Side-chain recognition between a helical minibinder and Hcp

The target, the type VI secretion system tube protein Hcp from Gammaproteobacteria: MSMYINYQGIKGEANAKGHEDWIDVLSLDWGVSRAINSTTGTRQNREATSPNISEVTFTKLTDDSTPYLFREACTQGGKEVKIHLTKTADNLENYLEYTLTDCIVSNYMVSTDGERPIETISLSFTKIELRYTPHDNTGKAVSPISQIYNISKATME

The starting design, a minibinder of 71 residues: NRLIRRLQRKLFRVLRAYRQLRRAARRAARQGNSPLHRQRRRMNRRMLAALRRYIRFLRREIRRAKRRANQ

The site was a stretch of the target's strands, bordered by loops. In the starting complex, helix 2 of the binder lay across target residues L26, S27, D29, T57, T59, M109 and T120, and reached M1 and M3 at the target's amino terminus. Helix 1 ran from the target's D90, past D24 and I118, to the loop holding T112, D113 and E115.

All structures and effects on binding described here were computed from predicted models of the interface, and none was measured. Each mutant was made from, and compared with, the reference, meaning the top-ranked design at that point. Changes are always in the binder.

1. A24I was predicted to bind more tightly than the starting design. The alanine, on helix 1, had only grazed the target's S111, whereas isoleucine rested against S111, T112 and D113, where a strand gives way to a loop. The binder's Q20 also gained hydrogen bonds to the target's T112 and to the backbone of D113 and E115, although its R6 lost a salt bridge to target D90. The larger nonpolar side chain probably filled a gap and helped seat the loop against the helix. This mutant became the reference.

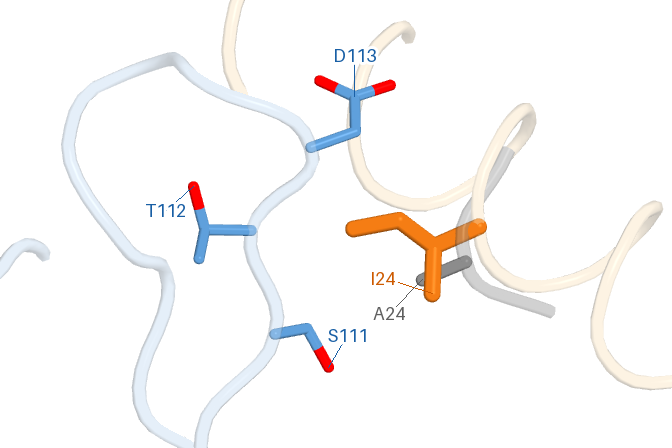
A24I beside target residues S111, T112 and D113, with the old side chain in gray, the new one in orange and the target's residues in blue. The close-ups each come from a single predicted structure, whose polar contacts are dashed; only those that persist from model to model count as bonds in the text.

2. R40Y was expected to hurt binding. On helix 2, the arginine had lain against the target's M109 and donated a hydrogen bond to the backbone of V110. Tyrosine kept the contact with M109 but not the hydrogen bond. A rigid ring may have been a poor substitute for a flexible chain whose charged tip could reach the target's backbone. The reference stayed as it was.

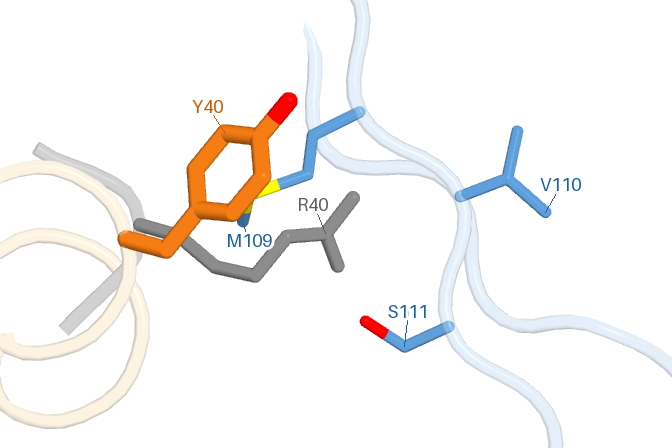
R40Y with target residues M109, V110 and S111.

3. R13K/Q39F ranked better than the reference. On helix 1, the binder's R13 had formed a salt bridge with the target's D24. Lysine kept it, added one to target E13, and laid its hydrocarbon stem against target L26 and L61. On helix 2, phenylalanine settled against the target's N107, which glutamine had only brushed. Either change could have supplied the gain, and their shares could not be separated. Both were carried forward in the new reference.

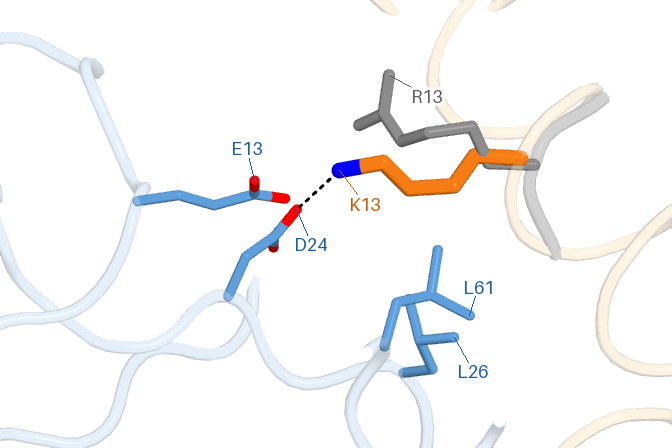
R13K with target residues E13, D24, L26 and L61.

4. F39Q/F57Q ranked about level with the reference. Restoring glutamine at 39 gave up most of the contact with the target's N107, and glutamine at 57, farther along helix 2, lost the phenylalanine's hold on target M1. Meanwhile the binder's R6 picked up target A89, its Y54 met L26, and its E61 hydrogen-bonded to the backbone of M1. Either the two rings contributed little or these new contacts made up for them. Neither change was adopted.

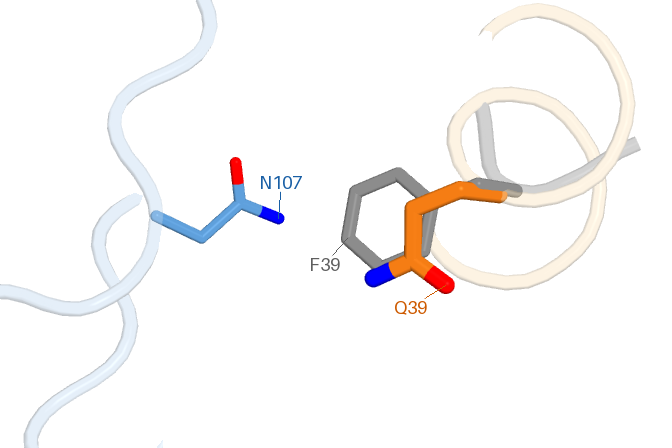
F39Q next to target residue N107.

5. N44L was expected to be a weaker binder. Asparagine and leucine at this helix 2 position both made only glancing contact with the target's M109 and S111, so the added hydrophobicity found no close partner. Other contacts were reshuffled: the binder's L21 and M47 gained packing, while its K13 lost target E13 and L26 and its M43 lost T120. Those losses may have mattered, but the contacts at position 44 did not explain the result. Asparagine was retained.

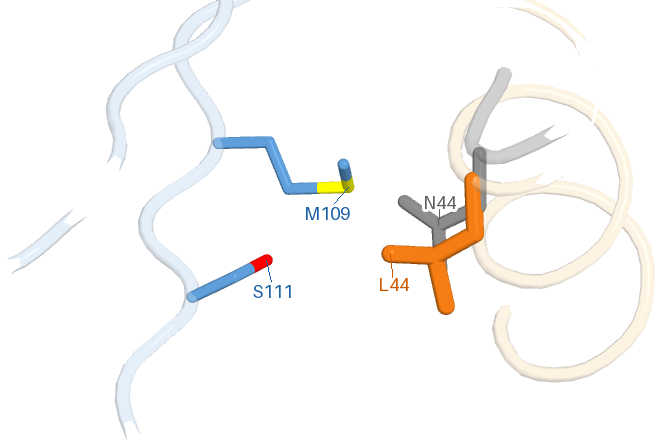
N44L near target residues M109 and S111.

6. K13M ranked worse than the reference. Methionine still touched the target's L61, but it lost the contact with L26 and could form neither of the salt bridges to E13 and D24. Because the two side chains are similar in length and flexibility, the comparison pointed to the positive charge as the missing ingredient. Lysine, which was kept, appeared to suit a patch where leucines sat beside acidic residues.

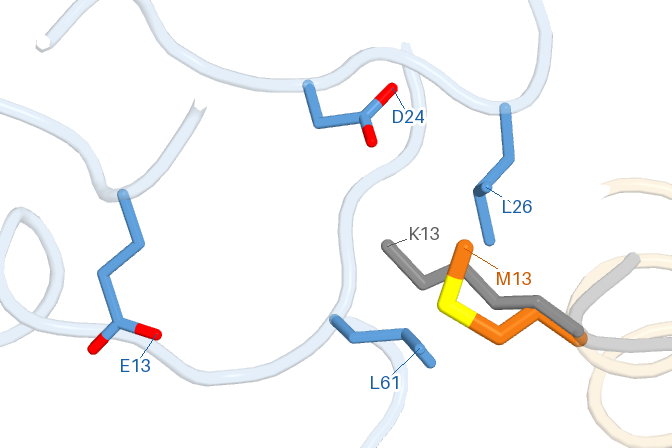
K13M among target residues E13, D24, L26 and L61.

7. A17L/F39E was predicted to bind far more weakly. The alanine, on helix 1, had sat against the target's I118, and the phenylalanine against N107. The mutant could not be placed reliably on the target, so there were no new contacts to interpret. Leucine may have been too large for the space beside I118, or glutamate may have been unwelcome near N107, but the pair did not reveal which. Both changes were discarded.

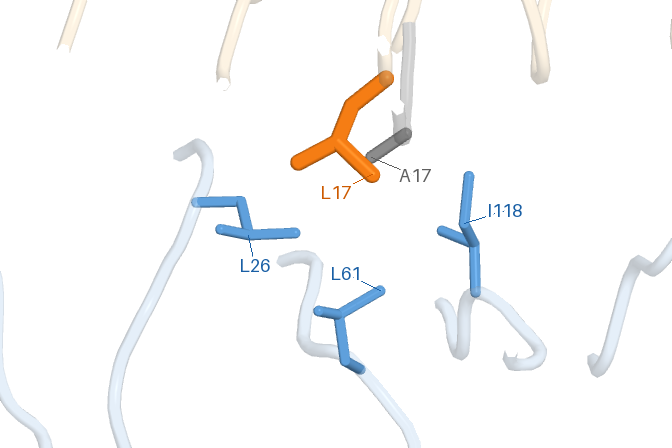
A17L with target residues L26, L61 and I118.

8. K10L was expected to help binding. The lysine, on helix 1, had formed a salt bridge with the target's D24, while leucine only skimmed M1 and S2. The binder's M47 gained contact with target D29, but its K13, R27 and R40 each lost a polar interaction, and the contacts offered no clear account of the improvement. Possibly the salt bridge was redundant, since the binder's K13 also paired with D24, and leucine favored the helix while reducing the crowding of positive charges. The mutant became the reference, which now carried K10L/R13K/A24I/Q39F.

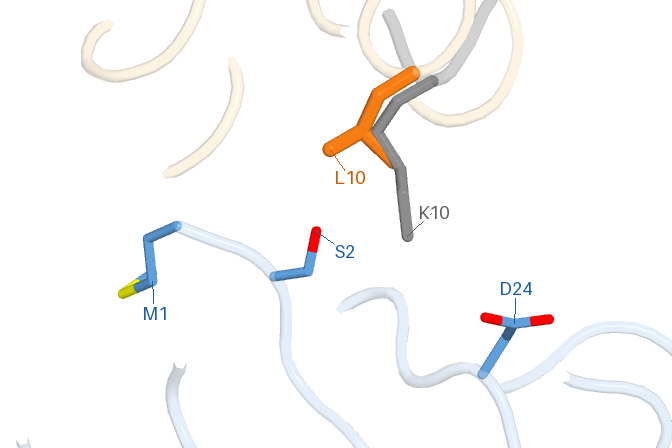
K10L with target residues M1, S2 and D24.

9. R6Q ranked far worse than this reference. Near the start of helix 1, the arginine had hydrogen-bonded to the backbone of the target's T88 and A89 and leaned on N91. Glutamine merely touched A89, and the binder's L3, L7 and E61 all lost contact with T88. The long arginine, whose guanidinium group can donate several hydrogen bonds, seemed to fasten this loop in a way the shorter, neutral amide could not. The change was rejected.

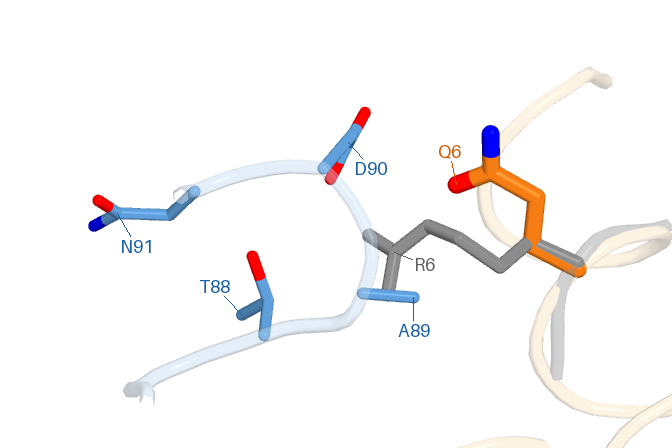
R6Q at the target loop of T88, A89, D90 and N91.

10. M47A was predicted to bind about as tightly as the reference. The methionine, in the middle of helix 2, had spread over the target's S27, D29, T57, F58 and T59. Alanine made only faint contact with S27 and T59, and the binder's M43 also slipped off target T120. So broad a contact might have looked essential, yet it apparently added little on this rather polar surface. With no gain from the change, methionine stayed.

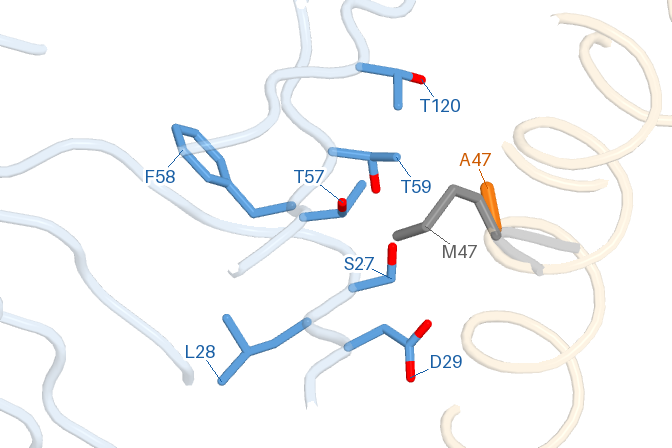
M47A over target residues S27, L28, D29, T57, F58, T59 and T120.

11. M47N was expected to be a far weaker binder. Asparagine touched the target's T59 and formed a hydrogen bond with T120, while at a distance the binder's L3, R6 and L7 let go of target T88. Since alanine had been tolerated, the loss of methionine's packing was an unlikely cause. More plausibly, the amide shed water on entering the interface and was not repaid by its new hydrogen bond. Asparagine also favors helices less than methionine or alanine does. The reference was unchanged.

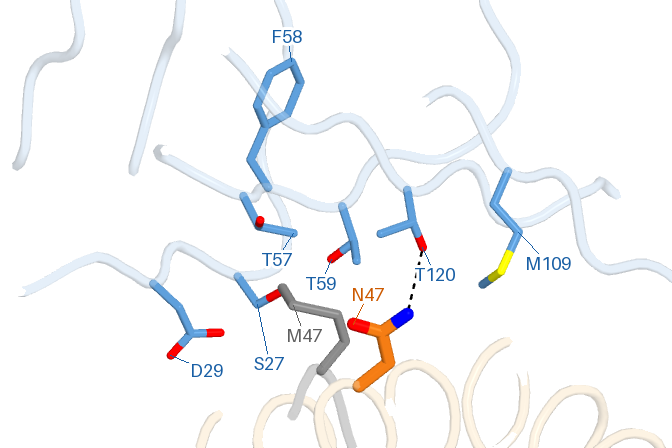
M47N over target residues S27, D29, T57, F58, T59, M109 and T120.

12. I24A, which undid the first change, was predicted to bind far more weakly. The contacts with the target's S111, T112 and D113 shrank to a light touch on S111. The binder's R27 gained a hydrogen bond to the backbone of T112, but its L3, R6 and L7 again came away from target T88. Isoleucine had now outranked alanine in two different backgrounds, which strengthened the inference that this space needed filling. It remained in the reference.

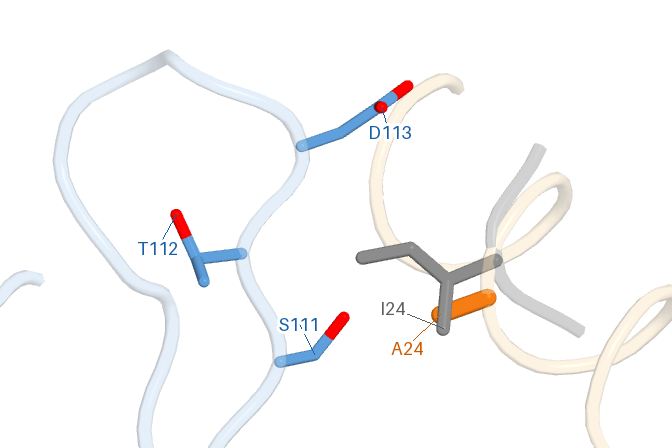
I24A beside target residues S111, T112 and D113.

13. R6F was expected to hurt binding severely. Phenylalanine lost the arginine's contacts with the target's T88, A89 and N91, and lay only loosely near S2 and Y4. The binder's E61 also left target T88, and its M47 left D29. Neither a polar amide nor a large ring had stood in for arginine, which suggested that the position required both reach and hydrogen-bond donors. Arginine was kept.

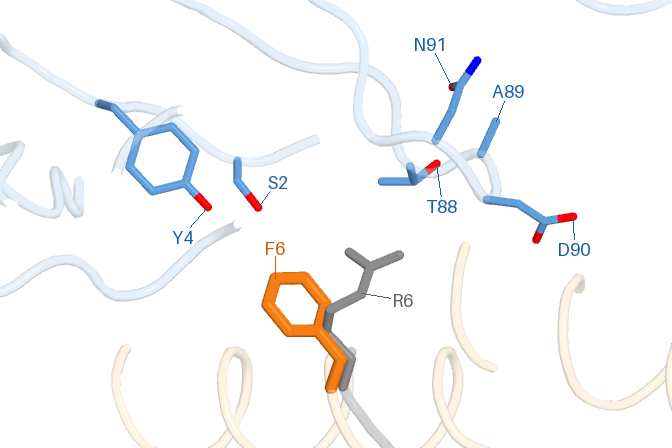
R6F with target residues S2, Y4, T88, A89, D90 and N91.

14. A50V ranked far worse than the reference. The alanine, on helix 2, had been in slight contact with the target's S27 and L28, and valine pressed against S27 and D29. The binder's R27 gained a salt bridge to target D113, while its E61 lost T88. Closer contact here brought no benefit, probably because the helix already lay near the strand and a branched side chain, itself less suited to a helix, crowded the fit. The change was not kept.

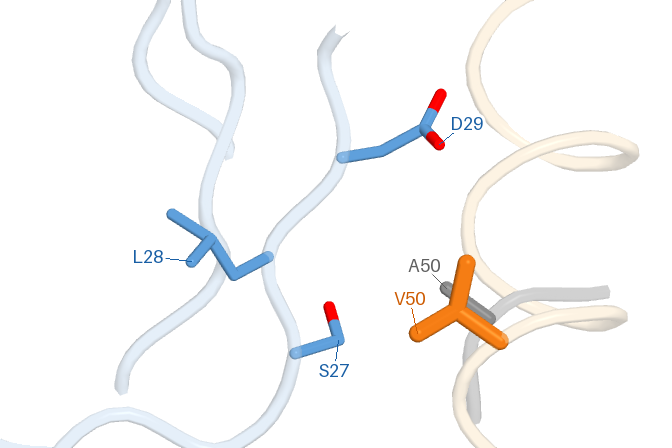
A50V facing target residues S27, L28 and D29.

15. H37Q/M47A was expected to neither help nor hurt. Position 37, on helix 2, had no persistent contact with the target as histidine or as glutamine. Alanine at 47 once more thinned the packing, only grazing target S27, T59 and T120. The binder's M43 lost target T57 and T120, and its R40 gained a hydrogen bond to S111. The result matched M47A alone, implying that H37Q had little effect. The reference stood.

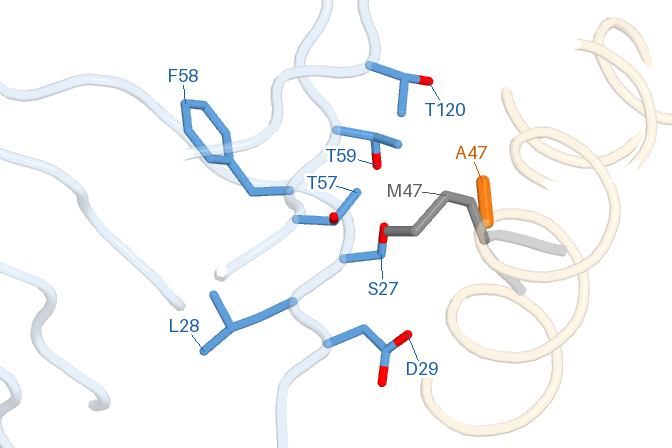
M47A, from the H37Q/M47A mutant, over target residues S27, L28, D29, T57, F58, T59 and T120.

16. R27L/R40K was predicted to bind far more weakly. The binder's R27, on helix 1, had been just within reach of the target's D113, and leucine found no lasting partner. Lysine at 40 lay against target M109 as arginine had. The binder's L7 moved from target T88 to A89, and its L3 and R6 lost T88. The small local differences did not explain so large a drop, nor could it be assigned to either change. Both were dropped.

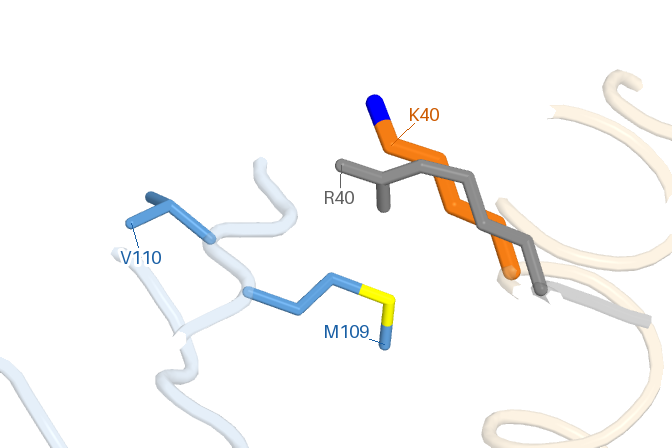
R40K with target residues M109 and V110.

17. A50Y was expected to be a far weaker binder. Where alanine had rested lightly by the target's S27 and L28, tyrosine left the model without a dependable arrangement of the complex. Together with A50V, this suggested that there was little room between helix 2 and the strand. A sparse contact had not signalled a cavity here, as it seemed to at position 24. Alanine was retained.

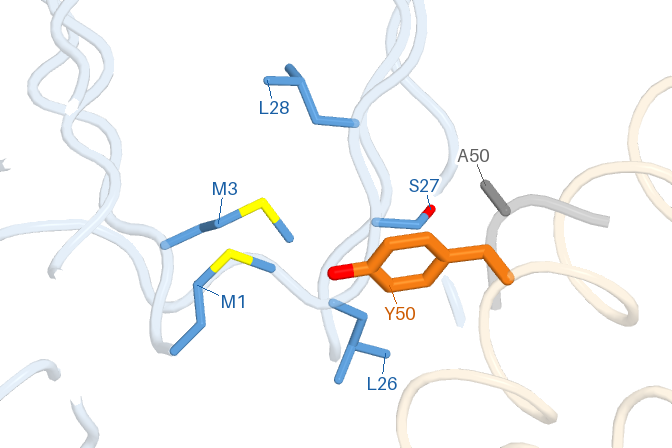
A50Y with target residues M1, M3, L26, S27 and L28.

18. R27F ranked far worse than the reference. Phenylalanine gave up the arginine's marginal contact with the target's D113 and made no regular contact of its own. As in the R27L/R40K mutant, the binder's L3, R6 and L7 lost target T88. The direct contacts accounted for little, but both mutants had replaced a positive charge near an acidic loop with a nonpolar group. Longer-range attraction may therefore have been lost. The change was rejected.

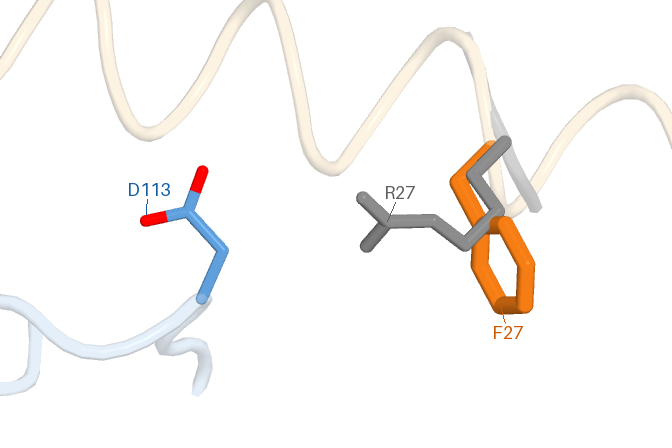
R27F near target residue D113.

The best design overall was mutant 8, carrying K10L/R13K/A24I/Q39F. It ranked far better than the starting design, and its interface was predicted with confidence.

The final sequence: NRLIRRLQRLLFKVLRAYRQLRRIARRAARQGNSPLHRFRRRMNRRMLAALRRYIRFLRREIRRAKRRANQ

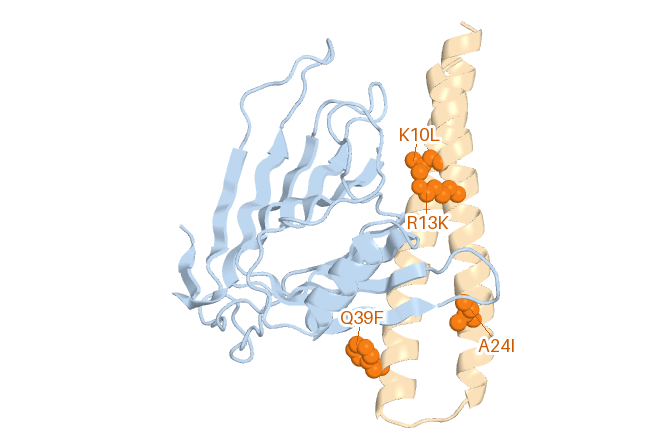
The whole final complex, with the target in pale blue, the binder in pale orange and the side chains that differ from the starting design as orange spheres.

The predictions favored a binder that held the target's loops with helix 1 and lay close to its strands with helix 2. On helix 1, they called for arginine at 6 to hydrogen-bond with the backbone of target T88 and A89, a positive side chain at 13 beside target D24, and the nonpolar bulk of isoleucine at 24 against target S111, T112 and D113. Leucine was preferred to lysine at 10, and arginine to phenylalanine at 27. The binder's R16, Q20 and R23 also engaged the target's D113–E115 stretch, although they were never varied.

On helix 2, the predictions favored alanine at 50, methionine or alanine at 47, arginine over tyrosine at 40, and asparagine over leucine at 44. The separate value of phenylalanine at 39 and 57, and of alanine at 17 on helix 1, remained unsettled. The changes to avoid were added bulk at 50, a polar amide at 47, a return to alanine at 24, and neutral replacements for the positive side chains at 6, 13 and 27. Most of the severe predicted losses also loosened contact with the target's T88, often far from the change itself, so a promising design was one that kept both ends of helix 1 seated.